# Side-chain swaps in a nanobody directed at Psb28

The target is the photosystem II reaction center protein Psb28 from Prochlorococcus.

Target sequence: MTKINENVAIQFVKGENEKDQPEIRLFRNLDGKKGKAVYKFYKPKTITLTNYKSVQRMFLIDSEGVLSTKKIDLSISEDHVKEVKSTYNWNSEEEFERFMRFASRYANSLSQN

Starting nanobody, numbered sequentially along the chain: QVQLQESGGGLVQAGGSLRLSCAASGRTDSIKLMAWFRQTPGKEREFVAAIHRKVSITLYADSVKGRLTISRGNAKNTVSLQMNVLKPDDTAVYYCAALRTLDVDPVAYWGQGTQVTVSS

Predicted structure:
Amino acid sequence: MTKINENVAIQFVKGENEKDQPEIRLFRNLDGKKGKAVYKFYKPKTITLTNYKSVQRMFLIDSEGVLSTKKIDLSISEDHVKEVKSTYNWNSEEEFERFMRFASRYANSLSQN
Amino acid sequence: QVQLQESGGGLVQAGGSLRLSCAASGRTDSIKLMAWFRQTPGKEREFVAAIHRKVSITLYADSVKGRLTISRGNAKNTVSLQMNVLKPDDTAVYYCAALRTLDVDPVAYWGQGTQVTVSS
């Protein structure tokens, strides 16, 4: 059983929590039913030149379960992964509210202390 | 108990840039987001952008994607709105706002507003 510190995590590699804080930008349309969250990780520690080709999803993990997206763009330099950009979309108010509960829990876990 | 002071508004030609600033003072401990709204005469205030007080989370209205950027300012409890490639449709009074949740509704505190006018 994998231990998840603080019960909130983002993973690209199964079982390996991302340690550094990403830049997170959220966009909503006028009616609020559709939108997206764009996550940018600079020099992610879990994704390397040896494993980056196997990275297919970003997982957003909290006490309610797991959300995921396969919309991932990698920027690679000759000696490391420079940036990972992933995009999570929602298409209903219910999906937005579920995502926002994750985002709030994640923000709270980062701002403790 | 929170006061918000905007600055940086003015007149600018279409295609130009402008940087708005907002400073918060008072009892800010319950504030999670600082935000910008804008309003044209006869319309309701429209959400523009928000930034989380401590972590790297920003929110944007889809209508301003890529042209407007919210960031933390140099001074404590200060946020900025960088406005690029301005269009006449960006003409509005821009209000700083403070929010207690990650939702942009309801707003807890408003600033007095600063006018931005984009000439064609």

All structures and binding outcomes described here come from computation, not experiment.

## CDR2 and its surroundings

The first step, Lys54Phe + Ile57Leu, raises predicted affinity. Binder Lys54 rests against Ser111 on the target helix, whereas phenylalanine only grazes it. Leu57 keeps isoleucine's contact with target Ile24 but trades Ala107 for Leu26, and binder Leu59 now also reaches target Arg28. Leucine may fit the hydrophobic side of the target strand better, although neither swap is tested alone. Both enter the baseline, the best design so far.

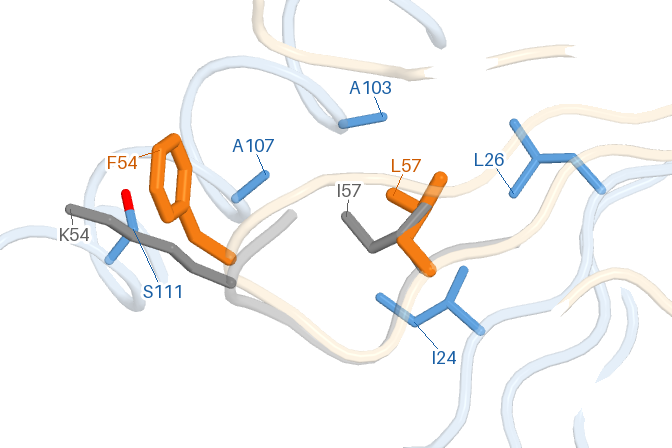
Lys54Phe + Ile57Leu near target Ile24, Leu26, Ala107 and Ser111, with old side chains gray, new ones orange and target residues blue. Dashes in these pictures mark polar contacts in a single prediction; a bond that most other predictions lack is treated as absent in the text.

With Val55Phe + Ser56Thr, the nanobody is far less likely to bind, by the model. In the baseline, Val55 lies against target Ala107, Leu110 and Ser111, while Ser56 hydrogen-bonds to Gln21 and pairs its backbone with Ile24. The variant has no reliable docked structure. A large ring may crowd the helix, or a branched residue may disturb the backbone pairing. The baseline stands.

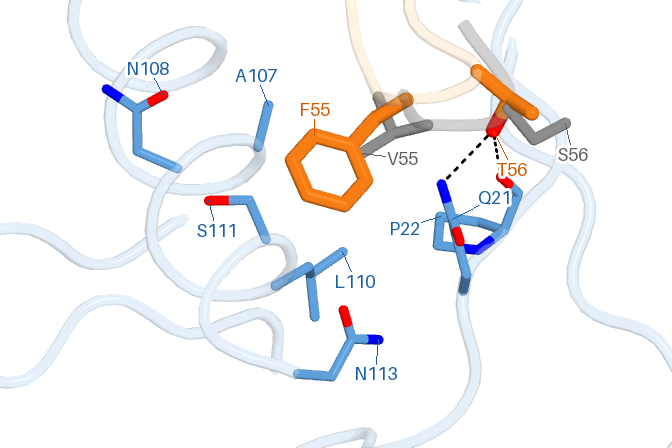
Val55Phe + Ser56Thr beside target Gln21, Ala107, Leu110 and Ser111.

Phe54Tyr + Leu102Tyr is predicted to destabilize the complex severely. Binder Phe54 hardly meets the target, but Leu102, in CDR3, nestles against Met100, Ala103 and Ser104 of its helix. The model cannot place the variant with confidence. A long ring ending in a hydroxyl may suit that largely nonpolar patch poorly, though either tyrosine could be responsible. Neither is kept.

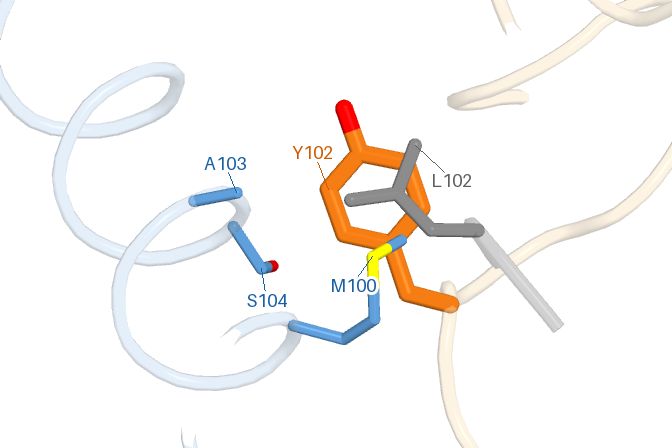
Leu102Tyr against target Met100, Ala103 and Ser104.

Predicted affinity falls sharply with His52Leu. Binder His52 only brushes target Ala107, yet its replacement leaves no dependable binding geometry. So light a contact does not explain the loss; the flat, polar ring may instead help shape CDR2. Histidine stays.

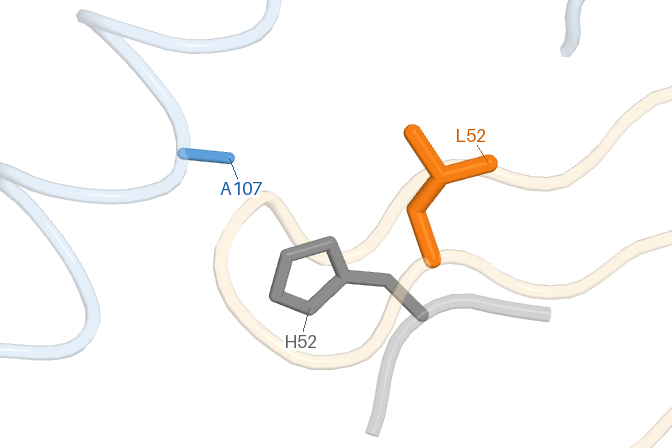
His52Leu near target Ala107, with the variant superimposed on the baseline pose.

For Leu59Ile + Leu102Lys, predicted affinity is again much lower. Binder Leu59 contacts target Leu26 and Arg28, and Leu102 covers the patch around Met100. Without them, the nanobody's placement becomes uncertain. Isoleucine moves the branch closer to the backbone, and lysine brings charge to a hydrophobic contact. Either could be costly, and both are discarded.

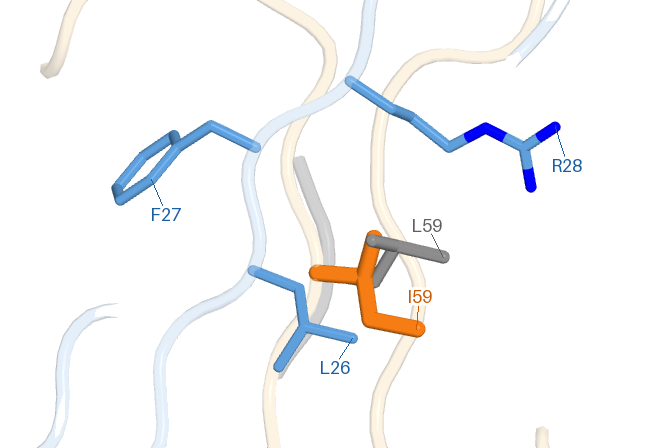
Leu59Ile beside target Leu26, Phe27 and Arg28, with the variant overlaid on the baseline pose.

## The CDR3 loop

Thr101Gly + Val107Pro is predicted to stabilize the complex. Neither binder position touches the target consistently, before or after, so the effect appears indirect. Binder Asp103 now hydrogen-bonds to and rests on target Ser104, framework Glu46 meets target Leu30, and Val55 loses its contact with target Ala107. Glycine permits unusual backbone angles while proline restricts them, and together they may settle CDR3 into a more suitable shape. The pair joins the baseline.

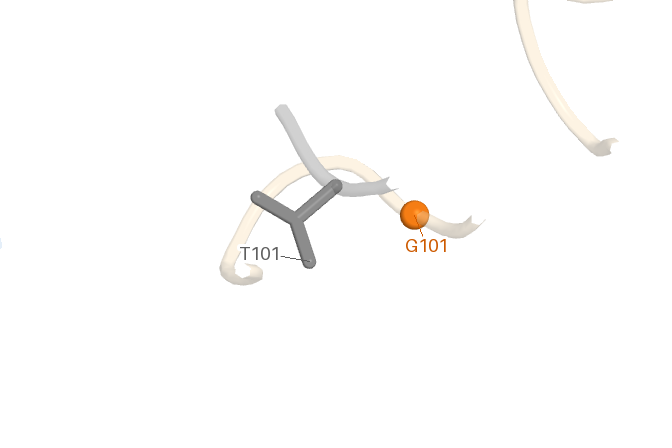
Thr101Gly, with no target residue close enough to be drawn.

## The paired strands

The model finds Val55His + Thr58Asp far less likely to bind. Binder Val55 now sits among target Gln21, Leu110 and Ser111, and the backbone of Thr58 hydrogen-bonds to Ile24 and Leu26, as neighboring strands do in a β-sheet. No convincing complex emerges for the variant. Histidine is larger and more polar than valine, while aspartate favors strands poorly and may be repelled by target Glu23. The baseline is unchanged.

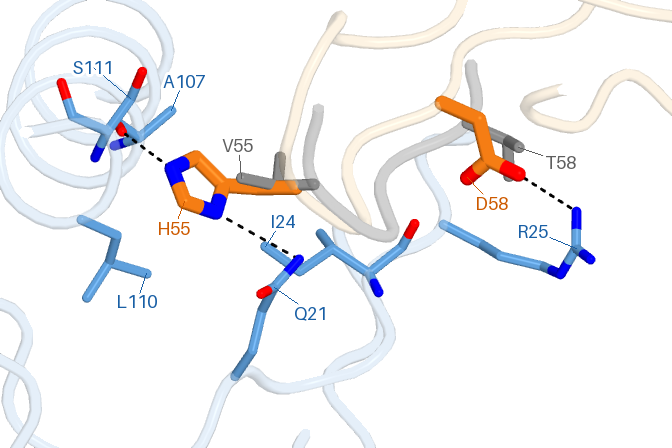
Val55His + Thr58Asp among target Gln21, Ile24, Arg25, Leu110 and Ser111.

His52Arg + Thr58Gly brings a large decrease in predicted affinity, and the docking is again unresolved. Glycine could in principle keep the backbone bonds to target Ile24 and Leu26, but its flexibility tends to weaken strands. The variant also loses the histidine near target Ala107, whose replacement was damaging on its own, so glycine cannot be singled out. Both swaps are dropped.

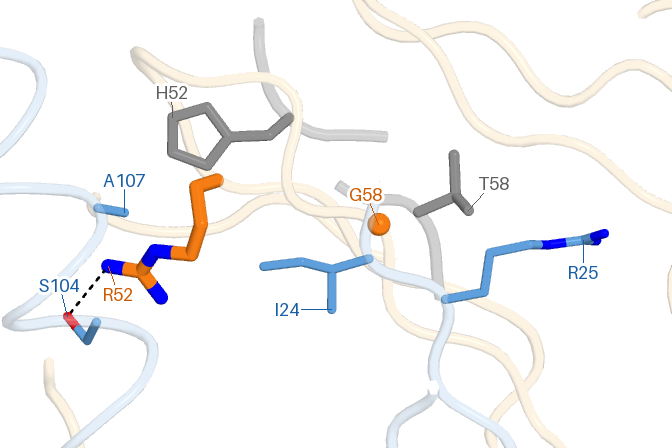
His52Arg + Thr58Gly near target Ile24, Arg25, Ser104 and Ala107.

Val55Arg + Thr58Ser is predicted to be strongly destabilizing. Arginine puts a long, charged chain where valine meets target Leu110, and serine removes the branching that helps threonine favor a strand. With no trustworthy structure for the variant, both explanations remain conjecture. Neither swap is carried forward.

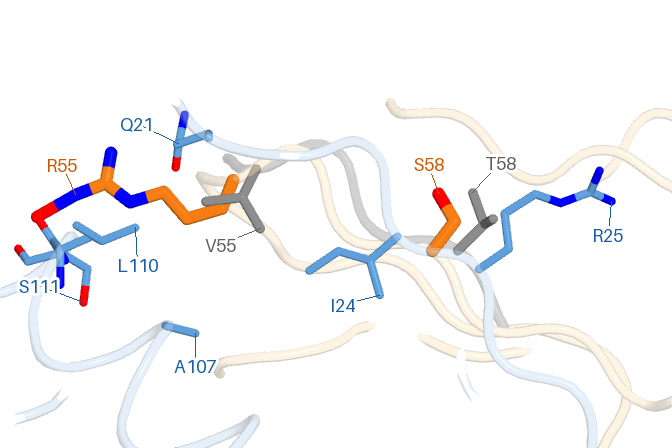
Val55Arg + Thr58Ser beside target Gln21, Ile24, Arg25, Leu110 and Ser111.

Predicted affinity is lower with Ser56Ile + Thr58Val. The backbone bonds to target Ile24 and Leu26 survive, and the new side chains add contacts, Ile56 with target Glu23 and Val58 with Arg25. These gains do not account for the decline. Possibly the loss of two hydroxyls beside charged residues outweighs the added packing. The baseline holds.

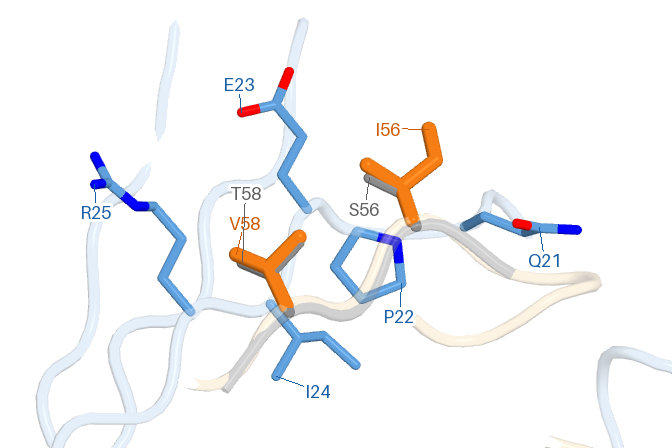
Ser56Ile + Thr58Val along the target stretch from Gln21 to Arg25.

Thr58Trp increases predicted affinity. Tryptophan preserves threonine's backbone bonds to target Ile24 and Leu26 and also lies against Glu23 and Arg25. Binder Ser56 gains a hydrogen bond to target Gln21 and a contact with Glu23. The broad indole probably suits this face of the strand because it can cover the aliphatic stems of both charged residues and interact favorably with arginine's positive group. This swap enters the baseline.

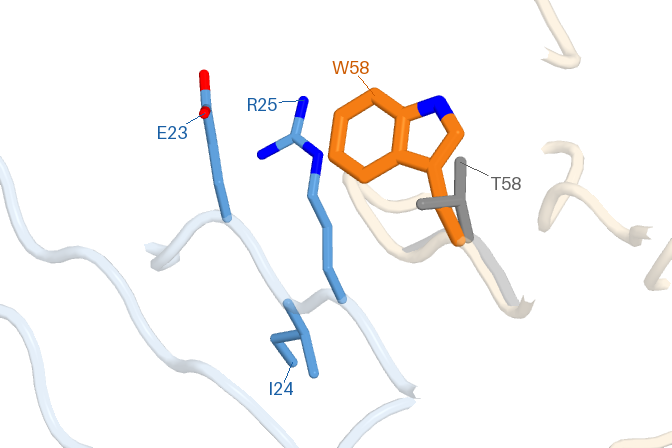
Thr58Trp beside target Glu23, Ile24 and Arg25.

## CDR1 and the hydrophobic contacts

Lys32Arg leaves predicted affinity essentially unchanged. Binder Lys32, in CDR1, only skims target Asn108 and Ser111, and arginine makes no lasting contact. The two long, positive side chains seem interchangeable at this edge of the interface. Lysine is retained.

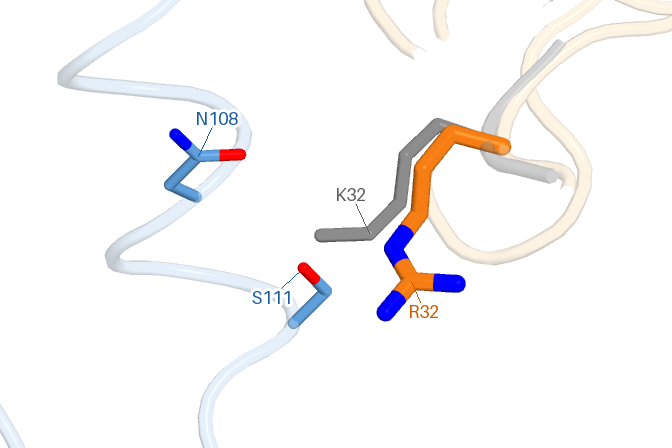
Lys32Arg near target Asn108 and Ser111.

Leu59Asp makes binding far less likely in the model. Binder Leu59 rests on target Leu26, and with aspartate there the model finds no well-defined complex. Placing a short carboxylate against leucine probably sacrifices hydrophobic packing and strips water from a charge, within the paired strand itself. Leu59 stays.

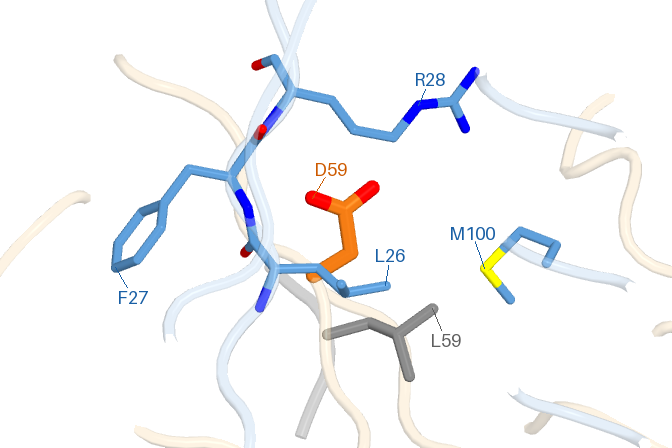
Leu59Asp among target Leu26, Phe27, Arg28 and Met100.

With Leu57Phe + Asp103Leu, predicted affinity decreases steeply. Binder Leu57 touches target Ile24 at this stage, and phenylalanine extends to Leu26 and Ala103 as well. Binder position 103 exchanges a faint contact with target Ser104 for packing on Met100. The added contacts do not explain the result, though the ring may be too bulky between strand and helix, or losing aspartate may alter CDR3. Both swaps are set aside.

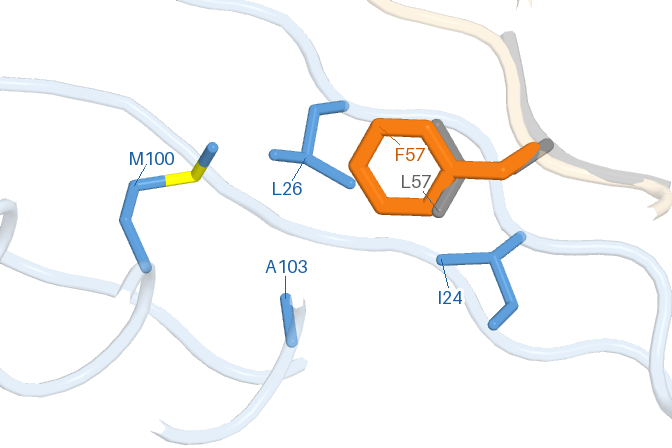
Leu57Phe among target Ile24, Leu26, Met100 and Ala103.

The model makes Lys32Ser less likely to bind. Serine loses lysine's glancing contacts with target Asn108 and Ser111, and binder Phe54, which rests on Ser111 in the current baseline, loses that contact too. Since arginine gives up the same glancing contacts without penalty, length or positive charge may be what matters, perhaps by supporting CDR2. Lys32 remains.

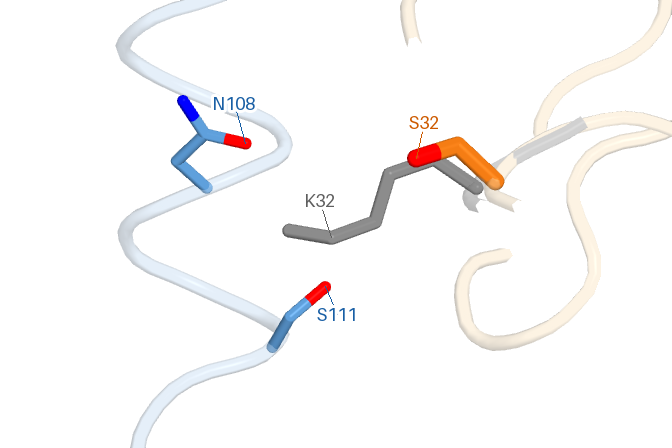
Lys32Ser near target Asn108 and Ser111.

Leu59Glu + Leu102Glu is predicted to destabilize the complex greatly. Carboxylates replace the leucines that cover target Leu26 and the helical patch of Met100, Ala103 and Ser104, and no credible docking results. This agrees with the effect of aspartate at binder position 59, although the two glutamates cannot be judged separately. The baseline keeps both leucines.

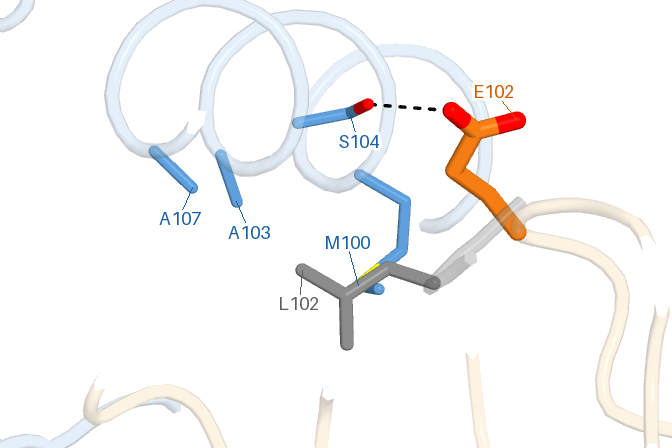
Leu102Glu facing target Met100, Ala103, Ser104 and Ala107.

Predicted affinity is far lower for Phe54Trp + Leu102Phe. Trp54 keeps the contact with target Ser111 and adds a hydrogen bond to it. Phe102 still meets target Met100 and Ser104 but loses Ala103. A flat ring may fit the helix less closely than leucine does, although the larger residue at position 54 could also contribute. Neither swap is adopted.

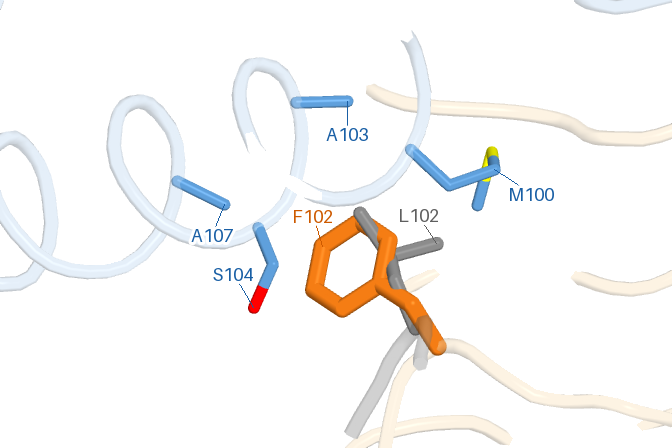
Leu102Phe against target Met100, Ala103, Ser104 and Ala107.

## What Psb28 asks of a binder

The best design carries Lys54Phe + Ile57Leu + Thr58Trp + Thr101Gly + Val107Pro. Its predicted affinity is much higher than that of the starting nanobody, and its interface is modelled with confidence.

Final sequence: QVQLQESGGGLVQAGGSLRLSCAASGRTDSIKLMAWFRQTPGKEREFVAAIHRFVSLWLYADSVKGRLTISRGNAKNTVSLQMNVLKPDDTAVYYCAALRGLDVDPPAYWGQGTQVTVSS

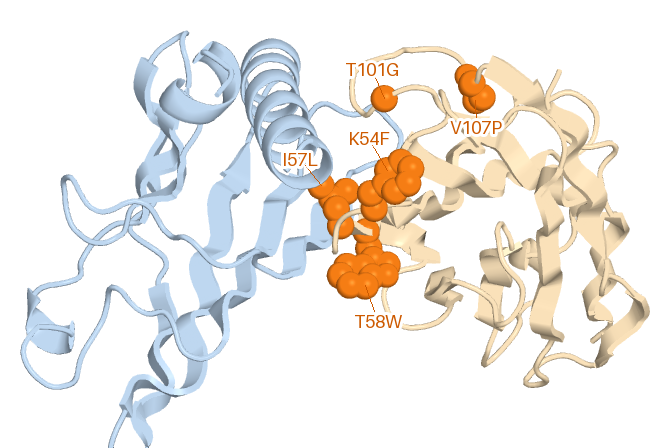
The whole final complex, with the target pale blue, the binder pale orange and side chains that differ from the start as orange spheres.

The predictions favor a binder that pairs with the target strand from Ile24 to Arg28, here through the backbones of binder residues 56, 58, 60 and 62. Tryptophan at 58 covers target Glu23 and Arg25, and serine at 56 bonds to Gln21. Binder Tyr60 and Lys65 lie against target Phe27, and Glu46 against Leu30, though none of these three is varied.

The remaining core contacts favor aliphatic side chains of moderate size: binder Leu57 on target Ile24, Leu59 on Leu26, Val55 by Leu110, and Leu102 on Met100, Ala103 and Ser104. Around them, the model prefers His52 and a long, positive residue at 32. Phe54, beside target Ser111, and the CDR3 pair Gly101 and Pro107 are supported only as parts of double swaps.

The predictions argue most directly against aspartate at binder position 59, leucine at 52 and serine at 32. Charged or aromatic residues at 55 and 102, and a ring at 57, also fare badly, though always alongside another swap. Additional contacts alone do not ensure higher predicted affinity: the one swap shown to help by itself adds an aromatic surface over the target's Glu23 and Arg25 while preserving the strand pairing.